Designing a minibinder against a DUF2732 domain-containing protein

The target is a DUF2732 domain-containing protein from Morganellaceae.

Target sequence: MDIEQLIKINREDERKAMAERSASRLENIASHILANKLDHAASAELLMSEAENIEHQAQELEYV

Starting binder sequence: SPPISIAEFIRKLAIIVSEAGDAMEDNPEAARELYVLGAVGLLKYTRGQMTAKEVVDELIDFIDENVEDEEDRENFKARLRQAGEEAS

Computed backbone of the complex, before any changes:
């Protein structure tokens, strides 16, 4: 396996890890909303914050 | 053309779900359930366990059952369908 193939595999692994972290945070958001009976404004803020996290992580991946 | 990113899909759904929650302020339990359904749908989409269309269709069904104003219902459903198409 050459270096170009290793770089591609590592980038794919990083994308998968990022997606799983986002999914885990979304699961925590759903649990948090239920457990604390959050109102719609607080719930919306959590979802918008996750979209921002994903966008920021995507920008970091582009720099690497 | 390529589908929109996961981040853009989440952002579009979060905006629509937030506005639909505002339309359900007289039923805060239903509004909370809508946000939970949205979050669960998005996590499954992010994991590849649901398509964007499947996520959108579940939200549409919930909005049909819980948003009383017909104009609001049809507006939210149309926007959700468009988001699902853009992410497909």

All structures and binding effects here are model predictions, and experiments might show something different.

Step 1. What does R32I, in the binder's second helix, do?

Result: The modelled interface deteriorates sharply. The arginine lies against target I33 and K37 and hydrogen-bonds to the K37 backbone. An isoleucine side chain cannot make that bond, but the variant has no reliable pose, so the cause is uncertain. The starting design remains the current lead.

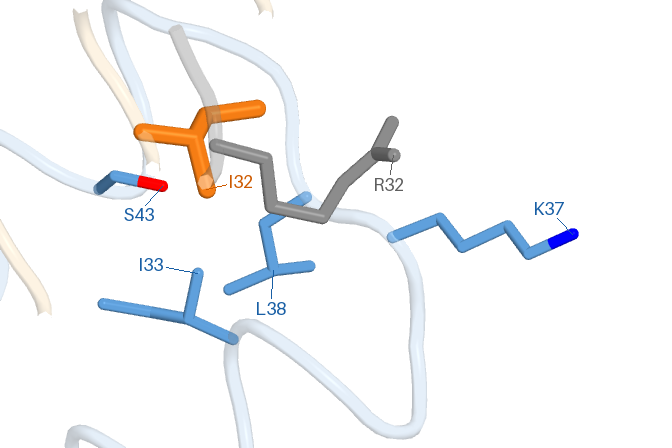
R32I near target I33, K37, L38 and S43, with the old side chain gray, the new one orange and target residues blue. Dashes in these pictures mark polar contacts in a single prediction; the text follows the consensus of the predictions, so the two can differ.

Step 2. How does A7T, in the binder's first helix, fare?

Result: The variant is predicted to bind far worse and is dropped. The alanine rests against target I54 and E55. With threonine, the binder cannot be placed confidently, leaving no contacts to explain the loss.

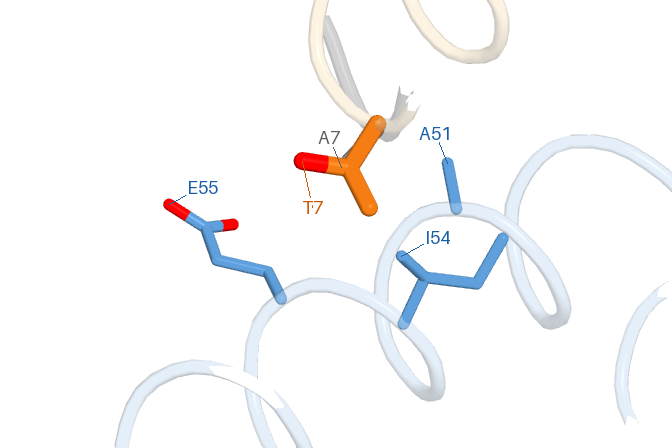
A7T, overlaid on the earlier design's pose, with target A51, I54 and E55.

Step 3. What follows from L43T in the second helix?

Result: The modelled interface improves, and this variant becomes the current lead. Leucine touches target A23, L26 and E27. Threonine gives up L26, keeps the others and adds a hydrogen bond to the E27 backbone. A small side chain with a hydroxyl appears to suit this partly polar patch.

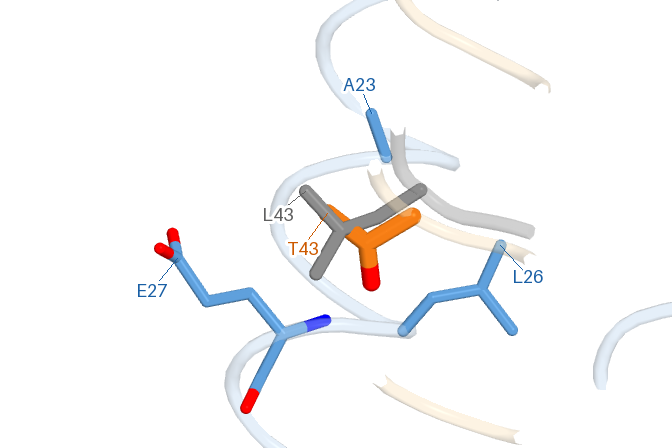
L43T beside target A23, L26 and E27.

Step 4. What about T43W at the same position?

Result: Predicted binding is far worse, so threonine stays. Its contacts with target A23 and E27 give way to a complex with no dependable arrangement. Tryptophan may simply be too large for the site.

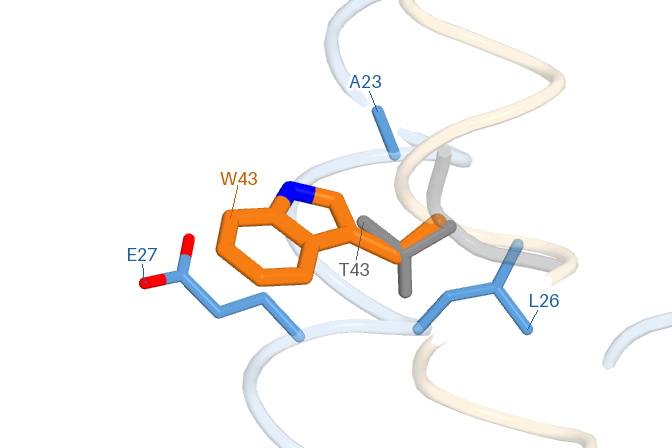
T43W beside target A23, L26 and E27.

Step 5. How does I6L change the first helix's contribution?

Result: The binder is predicted to bind better, and I6L joins L43T in the current lead. Isoleucine only grazes target I54, whereas leucine settles against it, and binder I10 gains contact with target L26. Leucine is the same size but branches farther from the backbone, which probably gives a closer hydrophobic fit.

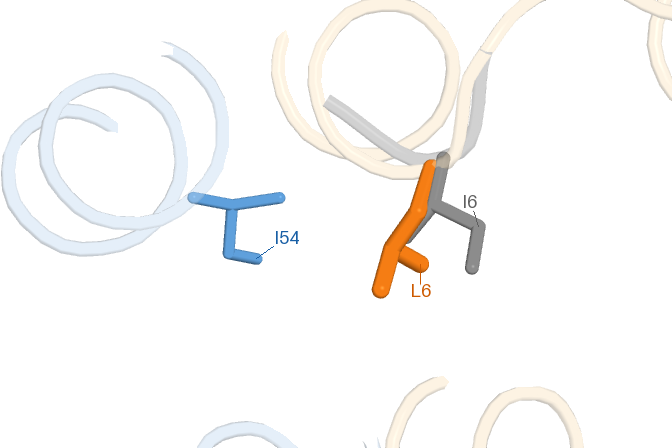
I6L next to target I54.

Step 6. What happens when T43L restores the original leucine?

Result: The modelled interface deteriorates greatly, and threonine is kept. Leucine reaches target L26 again, but the hydrogen bond to the target E27 backbone disappears, as does the contact between binder I10 and target L26. The added hydrophobic surface seems a poor exchange for these.

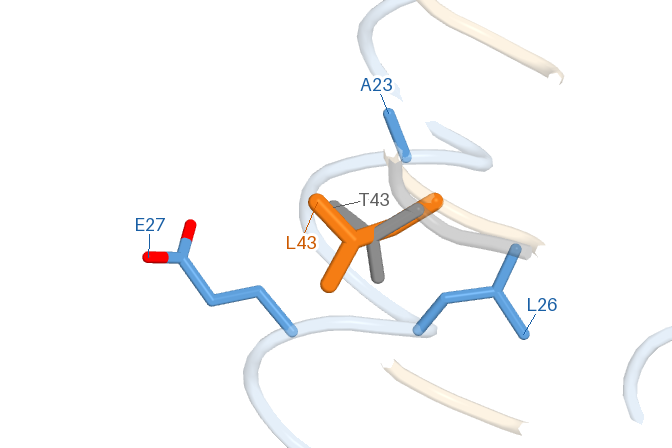
T43L with target A23, L26 and E27.

Step 7. What is the effect of R32W?

Result: The variant is predicted to bind worse and is set aside. In the current lead, the arginine contacts target I33 and K37 and hydrogen-bonds to the backbone of loop residues K37 and L38. Tryptophan instead bonds to the target I33 backbone and leans on L34 and K37, apparently a less suitable arrangement.

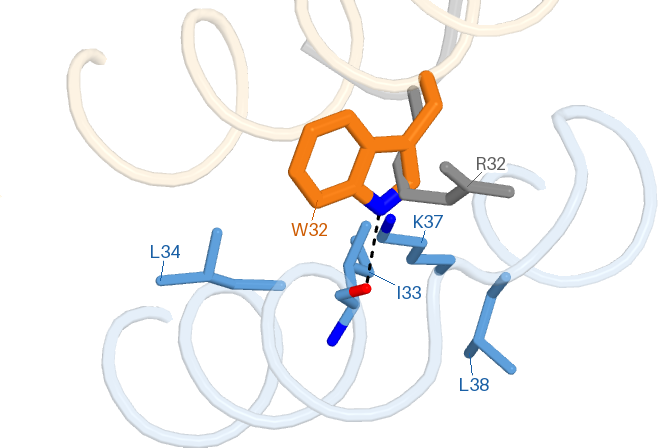
R32W among target I33, L34, K37 and L38.

Step 8. How does the smaller side chain of R32S compare?

Result: The modelled interface deteriorates, so arginine stays. Serine scarcely reaches target I33, K37 and L38, all of which arginine engages. Binder D22 gains packing against target H40, and binder Y35 against target I33, but these evidently do not compensate.

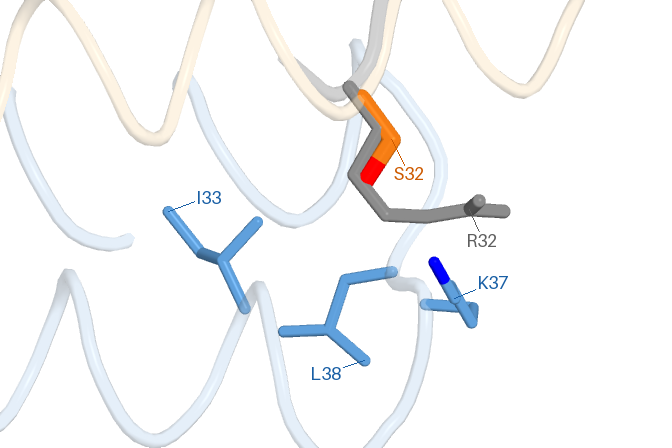
R32S near target I33, K37 and L38.

Step 9. What does A39F do in the middle of the second helix?

Result: Predicted binding is worse, and alanine is retained. Alanine touches only target A30, while phenylalanine also meets L26, I29, I33, L46 and L47. However, binder I10 and L42 both lose target L26. The ring may be displacing its neighbours, so a wider reach at one position need not help the whole interface.

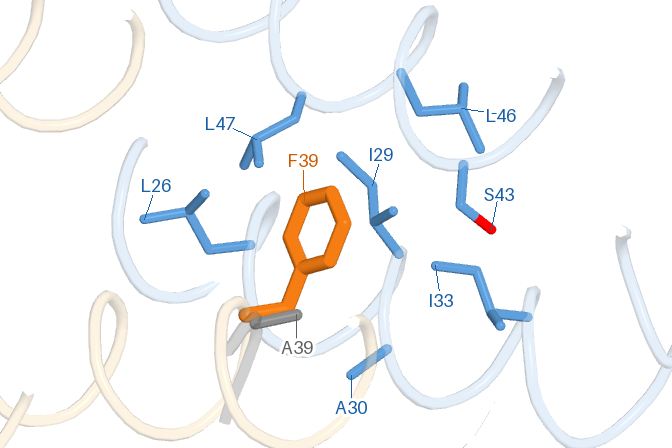
A39F among target L26, I29, A30, I33, S43, L46 and L47.

Step 10. How does the design respond to R11F in the first helix?

Result: It is predicted to bind worse, and the mutation is dropped. Arginine lies along target M48 and A51 and forms a salt bridge with E55. Phenylalanine keeps the packing and adds target E52, but has no charge to pair with E55, which likely accounts for the loss.

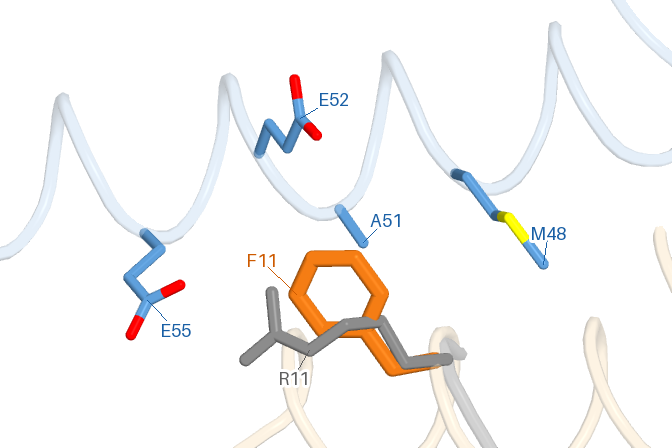
R11F with target M48, A51, E52 and E55.

Step 11. What comes of R32P?

Result: Predicted binding is about the same, and the current lead keeps arginine. Proline retains contact with target K37 but loses I33 and the backbone hydrogen bonds. Meanwhile, binder Y35 gains target I33 and loses target L47. Arginine's hydrogen bonds therefore seem dispensable, and the contacts do not explain why proline is tolerated when the other replacements are not.

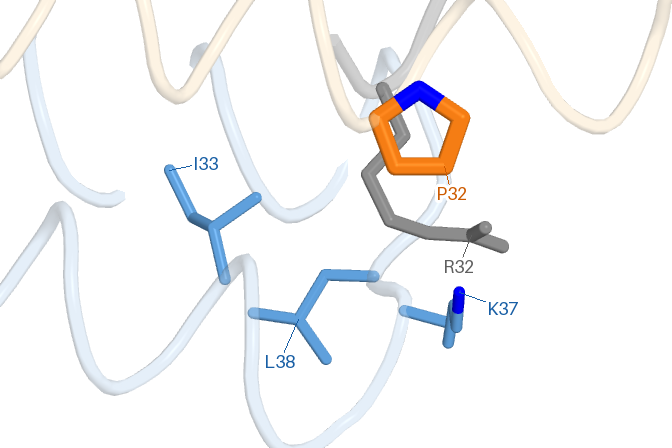
R32P near target I33, K37 and L38.

Step 12. Where does R11Y leave the design?

Result: The modelled interface deteriorates, and arginine stays. Tyrosine preserves the contacts with target M48 and A51, but its neutral hydroxyl does not replace the salt bridge to E55. Together with R11F, this suggests that the positive charge matters here.

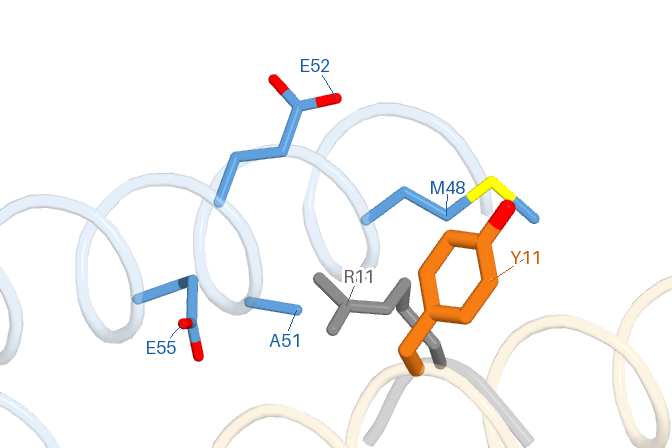
R11Y with target M48, A51, E52 and E55.

Step 13. How does T43Y fare?

Result: The variant is predicted to bind far worse and is discarded. Tyrosine touches target A23, L26 and E27, as leucine does, and lacks threonine's bond to the E27 backbone. Its hydroxyl probably sits too far out to do the same job. Leucine, tryptophan and tyrosine all point to a preference for a compact polar residue.

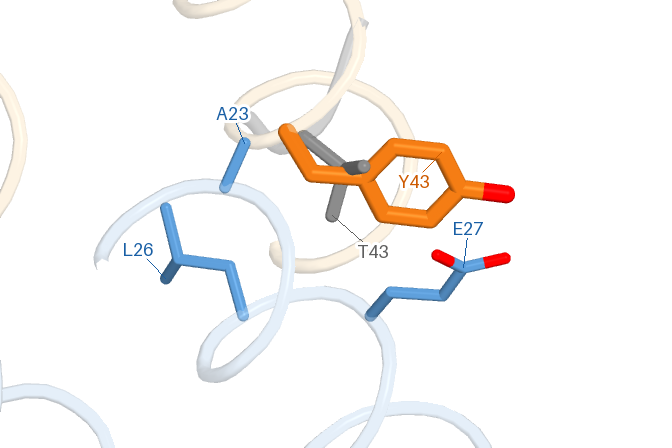
T43Y beside target A23, L26 and E27.

Step 14. What does Y35V do in the second helix?

Result: The modelled interface improves, and Y35V is carried into the current lead. Tyrosine contacts target H40, S43, A44 and L47 and hydrogen-bonds to the H40 backbone, while valine keeps only the packing against H40 and S43. Elsewhere, binder A31 now touches target H40 and binder D22 adds a backbone hydrogen bond to it, though binder L42 loses target L26. The smaller side chain may let the binder sit more snugly around the histidine.

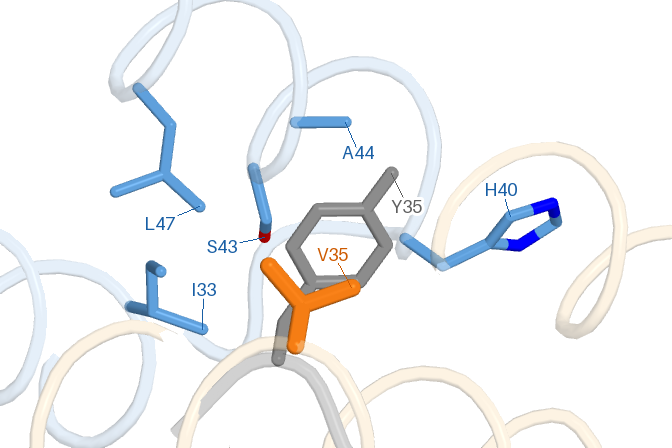
Y35V among target I33, H40, S43, A44 and L47.

Step 15. What is the effect of A7F?

Result: The modelled interface is essentially unchanged, so alanine stays. Both residues contact target A51, I54 and E55. Since a large ring fits here, size alone is unlikely to explain the A7T result, although that mutation was made in an earlier design.

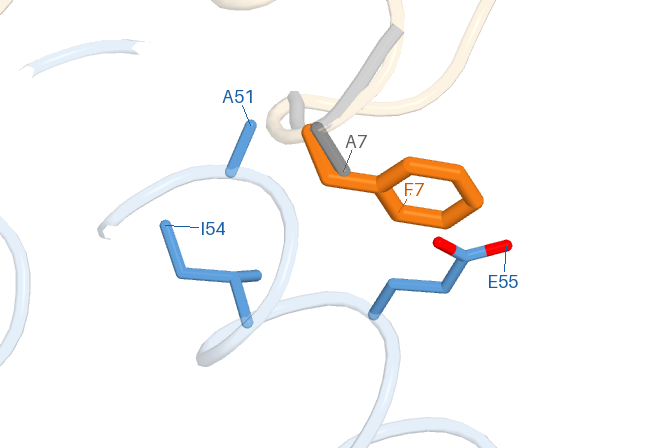
A7F with target A51, I54 and E55.

Step 16. What happens with S18P in the first helix?

Result: Predicted binding stays about level, and serine is kept. Serine only brushes target H40, A41 and A44. Proline sits more firmly against A44, and binder I15 gains target M48, with no clear net benefit.

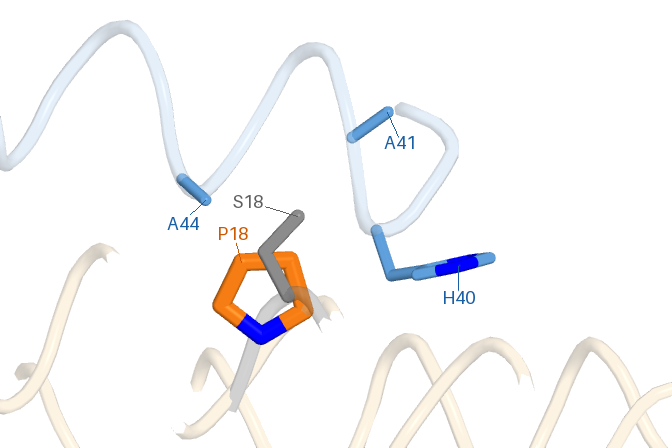
S18P near target H40, A41 and A44.

Step 17. How does S18G compare?

Result: The variant is predicted to bind about as well as the current lead, which is retained. Glycine, like serine, makes only glancing contact with target H40 and A44. The side chain at this position seems to contribute little.

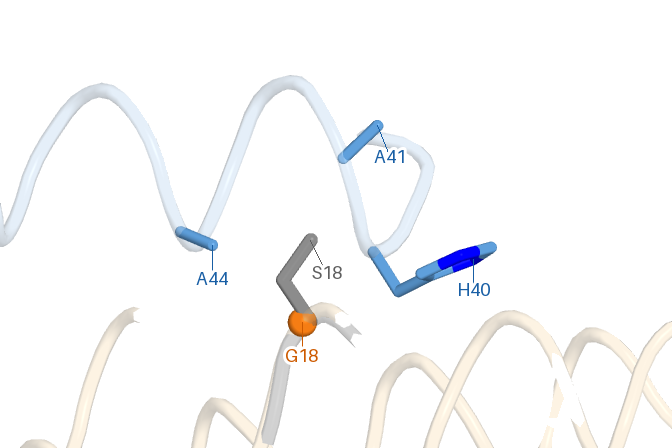
S18G near target H40, A41 and A44.

The best design in this series carries I6L, Y35V and L43T. It is predicted to bind far better than the starting design, and its interface is modelled with confidence.

Final binder sequence: SPPISLAEFIRKLAIIVSEAGDAMEDNPEAARELVVLGAVGLTKYTRGQMTAKEVVDELIDFIDENVEDEEDRENFKARLRQAGEEAS

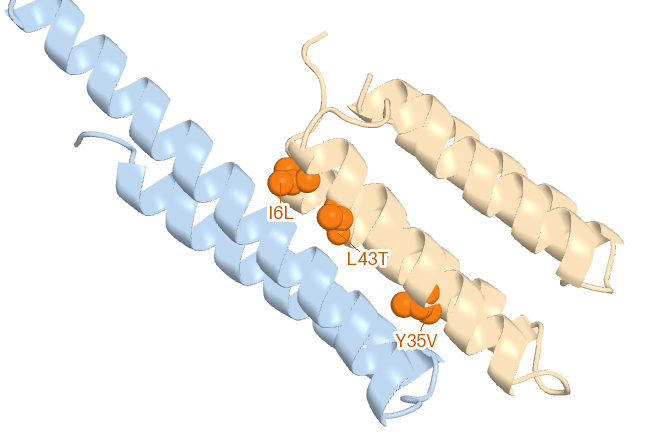
The whole final complex, with the target pale blue, the binder pale orange and the side chains changed by I6L, Y35V and L43T as orange spheres.

Against this target, the predictions favor a hydrophobic face spread over two binder helices and supported by well-placed polar groups. On the first helix, binder L6, A7, I10 and A14 cover target L26, L47, M48, A51 and I54, with leucine preferred to isoleucine at position 6. Binder R11 supplies a long, positive side chain for target E55.

Around target H40, the predictions favor a compact valine at binder position 35, alongside packing from binder A31 and hydrogen bonds from binder D22. Binder R32 engages the target loop at K37 and L38, though proline does about as well, and binder V36 covers target I33 and L34. Farther along, the preferred residues are small: alanine at position 39 against target A30, and threonine at position 43 bonded to the target E27 backbone. Binder T46 rests on target A19 and A23, and binder R47 pairs with target E20 and E27.

The predictions argue against leucine or large aromatics at binder position 43, phenylalanine at 39, phenylalanine or tyrosine at 11, threonine at 7, and isoleucine, tryptophan or serine at 32, while position 18 tolerates both replacements tried. Overall, they favor side chains that fit their own site and leave room for their neighbours to reach the target.